# Mutating a minibinder against a bacterial PIN domain protein

The target was a bacterial PIN domain-containing protein, possibly a single domain of a larger chain. Its binding site was a mostly helical surface with adjoining loops, where hydrophobic side chains sat among charged ones.

Target sequence: MKLLLDTHIWIWTRLQPDRLSSPVVKALEDPENELWLSPLSIWELSNLVDKGRIVLNTVVEDWVARAMQALPVKEAPITYEVALETRRVQLPHRDPVDRFLAATAKVYGLTLVTADERLLGSKGFSVLANR

The starting minibinder, 87 residues long: MRRRGRRRLTREEVEAAKREMRRLLEEGELISALVVLARFFNIARDTGDDDTAEELVRAFLEFAEAAGYEGFEDLEAYQFLQRRRRQ

In silico complex, binder last:
Amino acid sequence: MKLLLDTHIWIWTRLQPDRLSSPVVKALEDPENELWLSPLSIWELSNLVDKGRIVLNTVVEDWVARAMQALPVKEAPITYEVALETRRVQLPHRDPVDRFLAATAKVYGLTLVTADERLLGSKGFSVLANR
Amino acid sequence: MRRRGRRRLTREEVEAAKREMRRLLEEGELISALVVLARFFNIARDTGDDDTAEELVRAFLEFAEAAGYEGFEDLEAYQFLQRRRRQ
């Protein structure tokens, strides 16, 4: 499988791994699976740190570098195609980042790994829910 | 008095958890090993067994280092160990 990690799933792999379900952990560690990350997730991490929602002992740049060394990911670029595909994504809510991640999953043929069970049954991309 | 139906970890459970963390790290299953650490660390902390909590973290760090992993400074368990060292 080709897995796109949503922001919280990615962060939890290092900060709160006990919040990950067993099926998600098995999928993340399966060597047959590819892991992908959007640049938007790094931007979201930066925002969470700035707001005091996440406290790190290192600067964000160093944290990201170490996270990627421990769990290598492929970059899922934000392209013109991804941006246009956001117009066709149908989600139960209007979060712009979720729309971009769904569009990214759709364009690159990725399975979105997410804690948001409301995304189960989404059209045009597969979902692995953290449940 | 017991809280939330939890009881202290037995020595056998602690040793089994340590063996499992070592095995997972040797097999390259870092996230799985972190999950084991978090589970047993939280039980130890919730039952007031801070010595066992420290033992689990120290064992994890030793096994992780032997397997070539580093960079655990932001884990709650690591922060707990650092606070105890300063006391």
């Amino acid at each position: 499988m080709k897995l796109l990690l949503d922001t919280h799933i990615w962060i939890w792999t290092r900060l709160q791994p006990d919040r990950l379900s067993s099926p998600v952990v098995k999928a993340l560690e399966d060597p047959e699976n590819e892991l992908w990350l959007s640049p938007l997730s790094i931007w979201e991490l930066s925002n969470l740190v700035d707001k005091g929602r996440i406290v790190l002992n290192t600067v964000v740049e160093d944290w990201v570098a170490r996270a990627m060394q421990a769990l290598p990911v492929k970059e899922a670029p934000i392209t013109y195609e991804v941006a246009l595909e956001t117009r066709r994504v149908q989600l139960p809510h209007r979060d712009p980042v979720d729309r971009f991640l769904a569009a990214t999953a759709k364009v690159y043929g990725l399975t979105l790994v997410t804690a948001d069970e409301r995304l189960l049954g989404s059209k045009g991309f597969s979902v692995l829910a953290n449940r | 008095m017991r809280r939330r139906g939890r009881r202290r970890l037995t020595r056998e459970e602690v040793e089994a958890a340590k063996r499992e963390m070592r095995r997972l790290l040797e097999e390259g299953e870092l996230i799985s090993a972190l999950v084991v650490l978090a589970r047993f660390f939280n039980i130890a902390r919730d039952t007031g067994d801070d010595d066992t909590a420290e033992e689990l973290v120290r064992a994890f760090l030793e096994f992780a280092e032997a397997a070539g992993y580093e960079g655990f400074e932001d884990l709650e368990a690591y922060q707990f160990l650092q606070r105890r060292r300063r006391q």

All structures and binding outcomes here were computed predictions, and none was measured in an assay. Each mutant was made from the best design so far, the incumbent, and compared with it.

## 1. E73K

Binder E73, in a loop, formed a salt bridge with target R66 and hydrogen-bonded through its backbone to target N57. I'd call E73K a loser for predicted binding.

The mutant could not be placed reliably on the target, so it offered no new contacts to read. Reversing the charge probably turned an attraction to R66 into a repulsion.

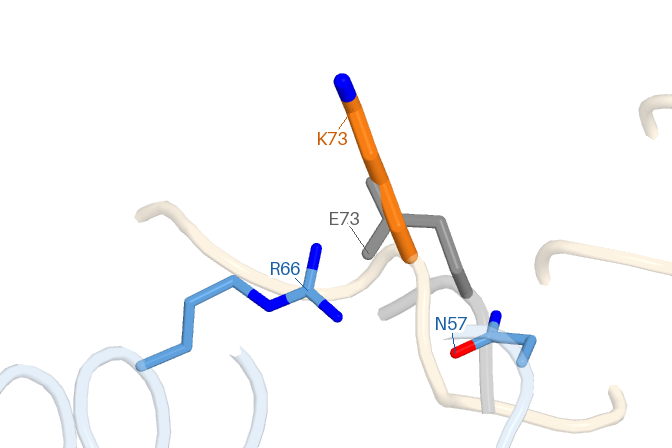
E73K, with the old side chain in gray, the new one in orange, and target N57 and R66 in blue. These views use one predicted model apiece and draw its polar contacts as dashes; the text follows the consensus of the predictions, so the two can differ.

## 2. G71D

In the same binder loop, the backbone of G71 hydrogen-bonded to target R14. The predicted effect of G71D on affinity was detrimental.

No trustworthy bound arrangement emerged. An acid near an arginine looks attractive, but glycine can adopt backbone angles that other residues find costly, and the loop may have needed that freedom to reach R14.

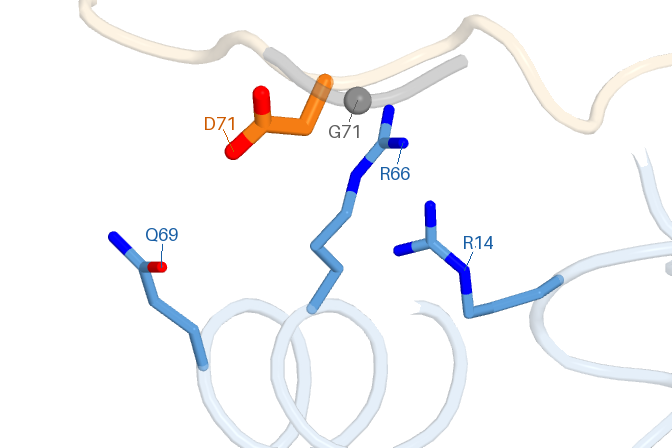
G71D, shown with target R14, R66 and Q69.

## 3. G71S

This mutation put a small, uncharged serine at binder G71, the backbone partner of target R14. The G71S change hurt predicted binding badly.

The binder's position on the target became uncertain. Since serine carries no charge, the likelier problem was having a side chain here at all, through either crowding or backbone strain.

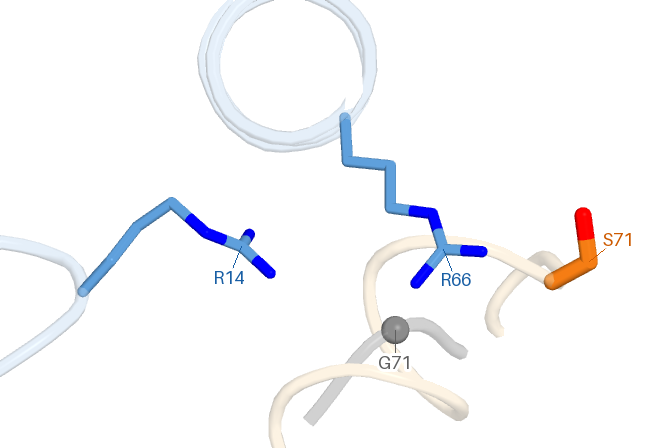
G71S laid onto the earlier design's pose, with target R14 and R66.

## 4. I31L

Binder I31, in helix 2, nestled against target T13, V25, L28, E29 and L71, and its backbone hydrogen-bonded to target E29. Relative to the incumbent, predicted binding improved with I31L, and the mutation was carried forward.

Leucine traded target L71 for target L20 and kept the other contacts. Elsewhere, binder A38 gained contact with target P17, while binder E29 stopped resting against target E29 and binder D74 lost target L56. Leucine branches farther from the backbone than isoleucine and generally suits helices better, so it may have fitted this largely hydrophobic patch more comfortably.

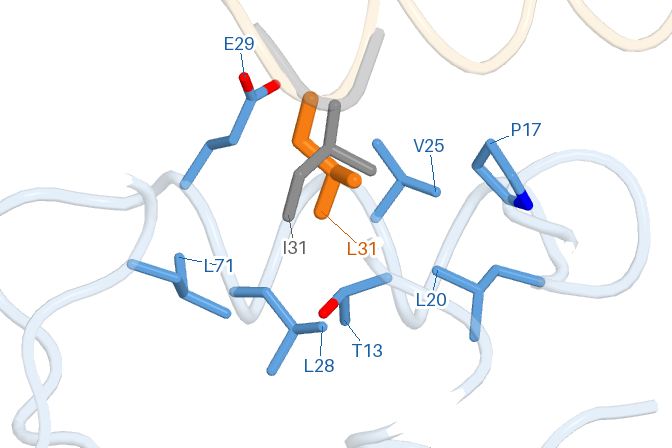
I31L among target T13, P17, L20, V25, L28, E29 and L71.

## 5. G71N

In the new incumbent, binder G71 still offered its backbone to target R14, and here it became asparagine. I'd call G71N a loser for modelled binding.

The complex was too uncertain to interpret. Asparagine is often the best substitute for glycine in unusual turns, so its failure alongside aspartate and serine suggested a need for glycine's small size or full flexibility.

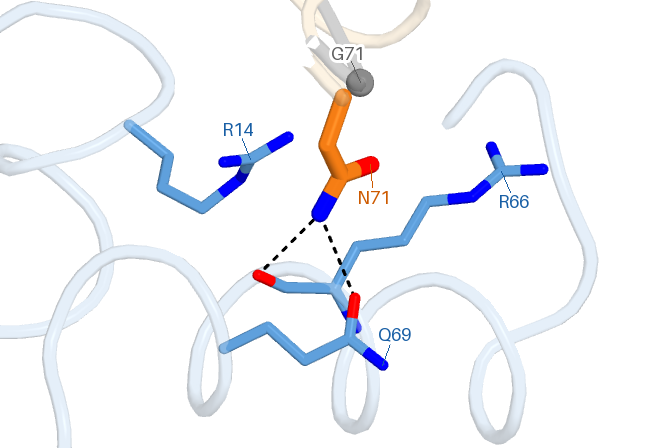
G71N, shown with target R14, R66 and Q69.

## 6. D74Y

Binder loop residue D74 by now formed a salt bridge with target R14, and both touched and hydrogen-bonded to target W63. The expected effect of D74Y on affinity was detrimental.

There was no dependable placement to inspect. Tyrosine can stack with tryptophan or arginine, but it removed the negative charge facing R14 and was perhaps too bulky for the space.

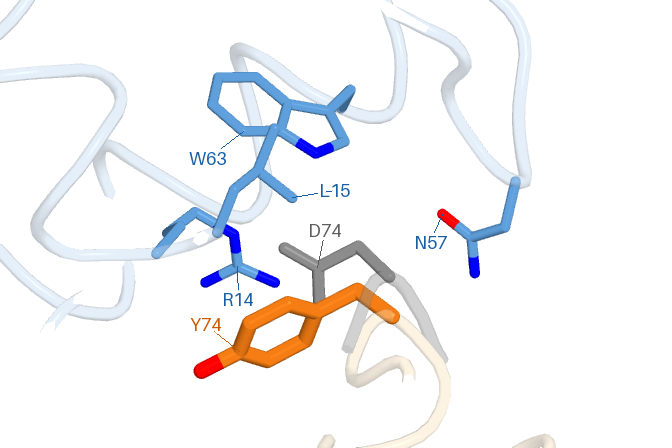
D74Y, shown with target R14, L15, N57 and W63.

## 7. S32K

Binder S32, near the start of helix 2, hydrogen-bonded to target E29 through both backbone and side chain. The S32K change hurt computed binding severely.

The mutant found no convincing seat on the target. Although lysine complements glutamate in charge, it probably could not reproduce the short-range geometry with which serine's hydroxyl and backbone held E29 together.

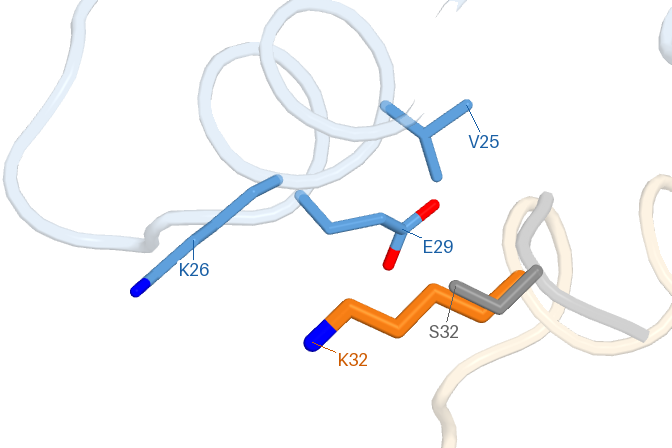
S32K, shown with target V25, K26 and E29.

## 8. L31Q

Binder L31 lay against target T13, L20, V25, L28 and E29, with its backbone bonded to that glutamate. With L31Q, predicted binding deteriorated sharply relative to the incumbent.

No new contacts could be assigned with confidence. Glutamine is roughly leucine's size, so the likely cost was burying a polar amide against the target's leucines and valine.

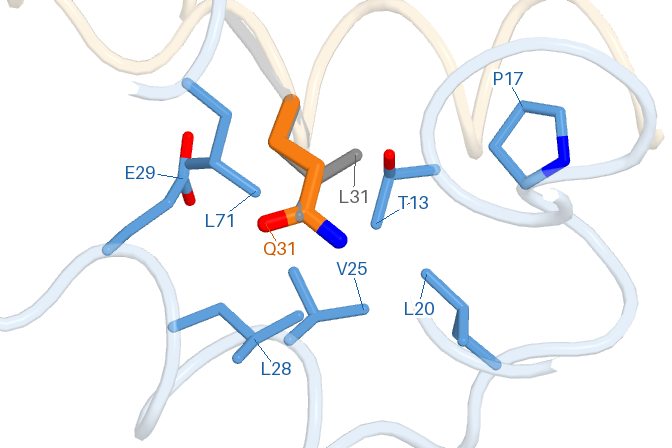
L31Q laid onto the earlier design's pose, with target T13, P17, L20, V25, L28 and E29.

## 9. L31A

The same binder leucine, seated against target L20, V25, L28 and their neighbors, was shortened to alanine. I'd call L31A a heavy loser for predicted binding.

The bound geometry was again unresolved. Alanine is nonpolar and an excellent helix former, which suggested that those qualities were insufficient without the bulk to fill the patch.

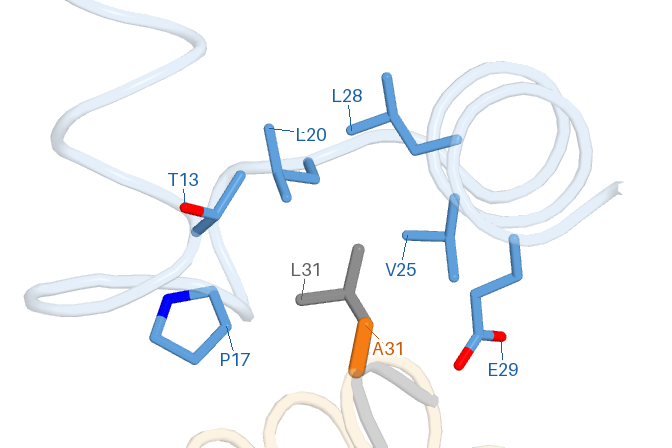
L31A laid onto the earlier design's pose, with target T13, P17, L20, V25, L28 and E29.

## 10. E29K

Binder E29, in the loop just before helix 2, sat close to a target glutamate that happened to share its number, E29. The predicted effect of E29K on affinity was strongly beneficial, and the incumbent became I31L+E29K.

Binder K29 rested against target E29, although no salt bridge was seen. Binder D74 also gained a backbone hydrogen bond to target N57 and lost its hydrogen bond to target W63. The simplest reading was that lysine replaced repulsion with a favorable charge beside the very glutamate that helix 2 gripped.

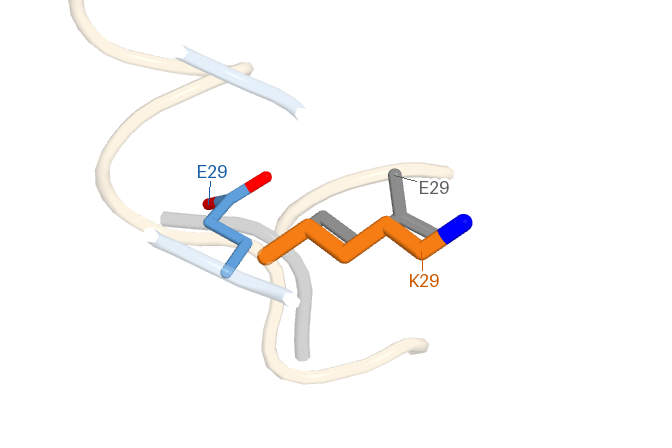
Binder mutation E29K, shown with target E29.

## 11. V35R

Binder V35, a helical turn beyond L31, leaned on target P17. The V35R change hurt modelled binding greatly.

Arginine kept P17, reached target V25 and hydrogen-bonded to the backbone of target L20, while the binder's E73 and D74 loop gained contacts with target L15 and N57. However, binder L30 lost target A70, binder L31 lost target L20, and binder A38 lost target P17. The long side chain may have nudged helix 2 out of its seat, at a cost the added contacts could not repay.

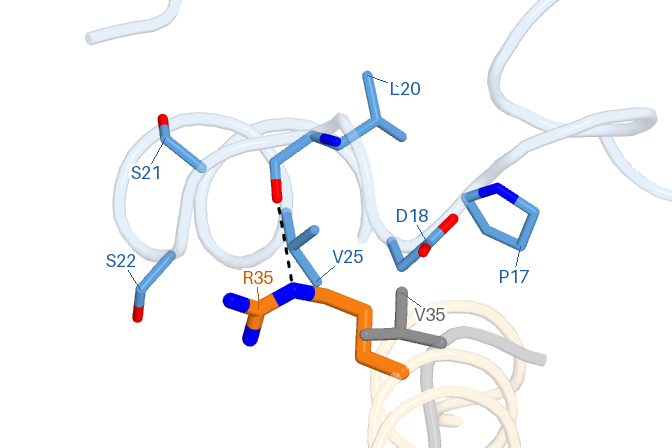
V35R among target P17, D18, L20, S21, S22 and V25.

## 12. S32I

Isoleucine replaced binder S32, whose hydroxyl and backbone both still bonded to target E29. Against the incumbent, expected binding deteriorated steeply with S32I.

The prediction did not settle on a credible complex. Isoleucine has no hydroxyl and puts a branched hydrocarbon beside a carboxylate. Together with S32K, this pointed to a need for a small hydrogen-bond donor.

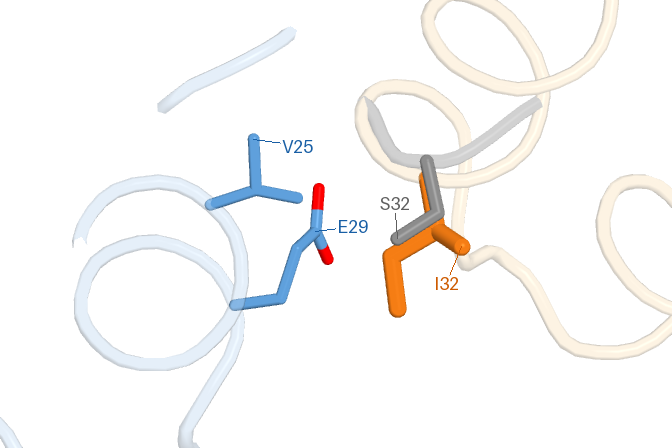
S32I, shown with target V25 and E29.

## 13. V35I

Binder V35, in contact with target P17, was lengthened by a single carbon. I'd call V35I a big loser for computed binding.

Isoleucine touched target P17 and V25, and the binder loop gained the same contacts as in V35R. Binder L30 and A38 again lost target A70 and P17 respectively, and this time binder L31 lost target V25. Both larger replacements thus disturbed neighboring contacts, suggesting that the helix had little room for anything beyond valine.

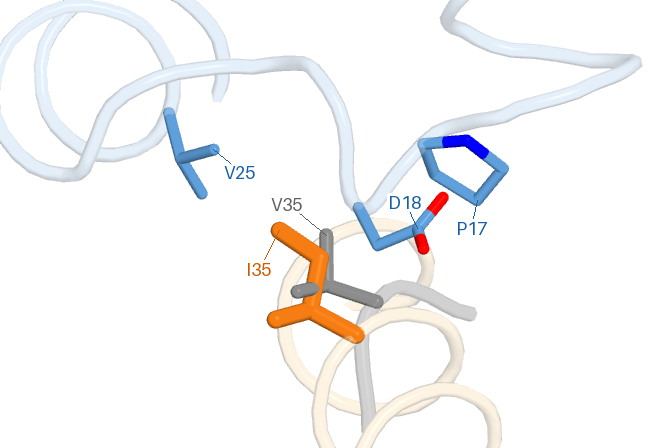
V35I, shown with target P17, D18 and V25.

## 14. E73I

In this incumbent, binder E73 only grazed target N57, T58 and R66. The predicted effect of E73I on affinity was strongly detrimental.

Isoleucine made just a glancing contact with target R14, and the loop's interactions shifted. Binder F72 met target A70 and binder L75 met target L15 and N57, but binder G71 lost its bond to R14, and binder D74 lost both its R14 salt bridge and its backbone bond to N57. Glutamate may have supported the loop's arrangement near the target's arginines, which would also fit E73K.

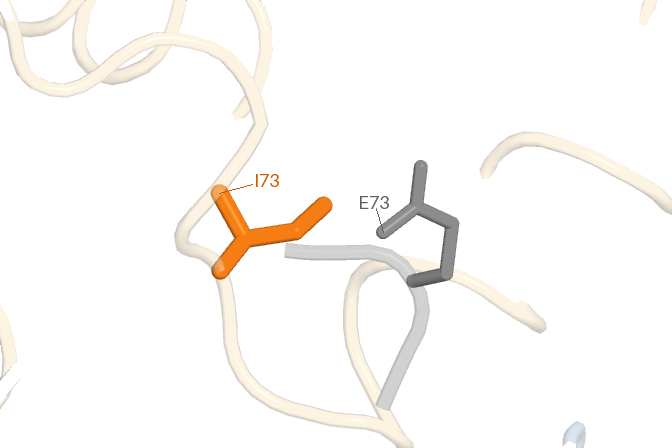
E73I, with the old binder laid onto the new pose and no target residue close enough to draw.

## 15. E70G

Binder E70 was a loop residue with no consistent target contact. The E70G change hurt predicted binding.

Glycine made no lasting contact either, while binder D74 exchanged its backbone hydrogen bond to target N57 for a hydrogen bond to target W63. The contacts did not clearly explain the loss, though a second glycine beside G71 might have made the loop too flexible.

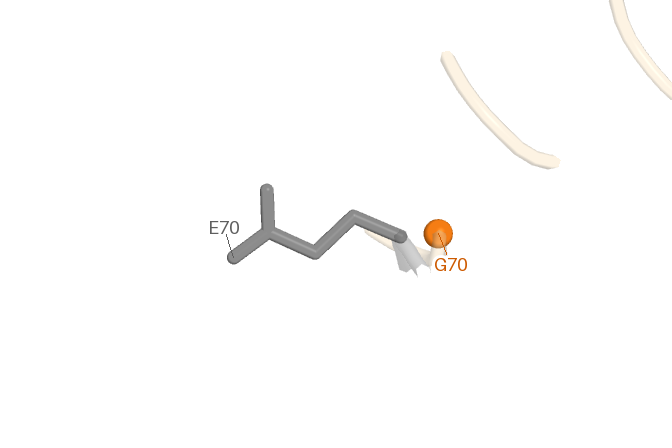
E70G, with no target residue near enough to be drawn.

## 16. Q79N

Binder Q79, in helix 4, lay against target N57. With Q79N, predicted binding stayed about the same as the incumbent's, and the mutation was not carried forward.

The shorter amide still reached N57, which probably explained the tolerance. Binder D74 made the same exchange of partners as in E70G, so that exchange alone did not appear costly.

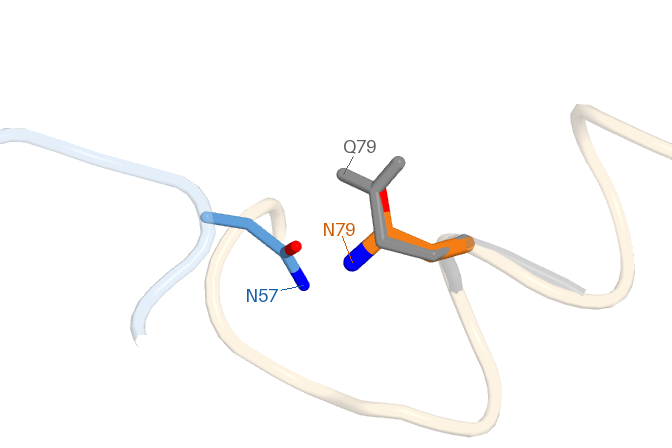
Q79N, shown with target N57.

## 17. Q79S

Binder Q79, the neighbor of target N57, was next trimmed to serine. I'd call Q79S roughly neutral for predicted binding, and the incumbent kept its glutamine.

Serine hydrogen-bonded to N57, as did the backbone of binder E73, while binder D74 again switched its hydrogen bond from N57 to target W63. The position seemed to accept several polar side chains, and the new hydrogen bonds brought no evident net gain.

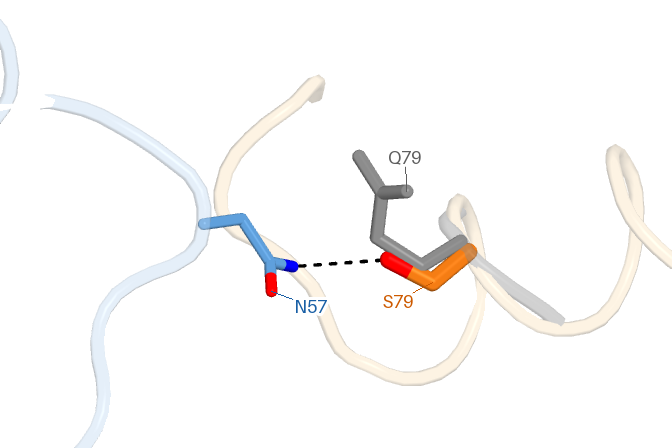
Q79S, shown with target N57.

## 18. R39K

Binder R39, in helix 2, only brushed target D18. The expected effect of R39K on affinity was detrimental.

Lysine kept both the charge and the marginal contact. Binder D74 switched from target N57 to W63, as it had in the neutral mutants, so the contacts left this result unexplained. Arginine's broader charged group may have suited D18 better, but that was only a guess.

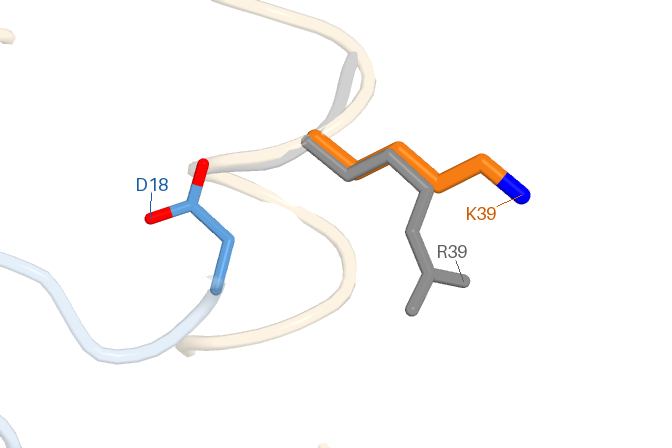
R39K, shown with target D18.

## The final design and what the target wants

The best design was I31L+E29K, which had a confidently modelled interface and was predicted to bind far better than the start.

Final sequence: MRRRGRRRLTREEVEAAKREMRRLLEEGKLLSALVVLARFFNIARDTGDDDTAEELVRAFLEFAEAAGYEGFEDLEAYQFLQRRRRQ

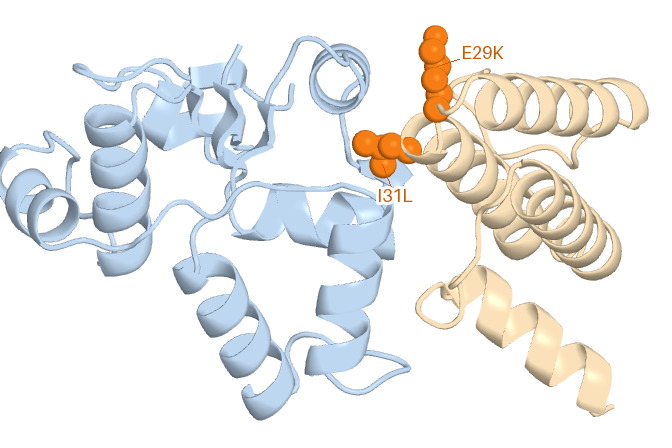
The whole final complex, with the target in pale blue, the binder in pale orange, and the side chains changed by I31L+E29K as orange spheres.

The predictions favored a binder that held target E29 at the start of a helix, using the backbones of binder L30, L31 and S32 and the small hydroxyl side chain of S32. Beside them, at binder position 29, lysine was much preferred to glutamate. Binder position 31 needed hydrophobic bulk, with leucine the best of those tried against target T13, L20, V25 and L28. Farther along, binder L34, V35 and A38 gathered around target P17, and binder N42 hydrogen-bonded to target D18, although of these only V35 was varied.

In the binder loop, the predictions favored glycine at 71 for its backbone bond to target R14, glutamate at 73, and aspartate at 74 to engage target R14, N57 and W63. Binder position 79 tolerated glutamine, asparagine or serine.

They disfavored a polar or undersized residue at binder position 31, larger side chains at 32 or 35, every replacement tried at 71, and removal of the loop's acids. Binder E70 and R39 were also better left alone than changed to glycine and lysine, even though they made little or no direct contact with the target.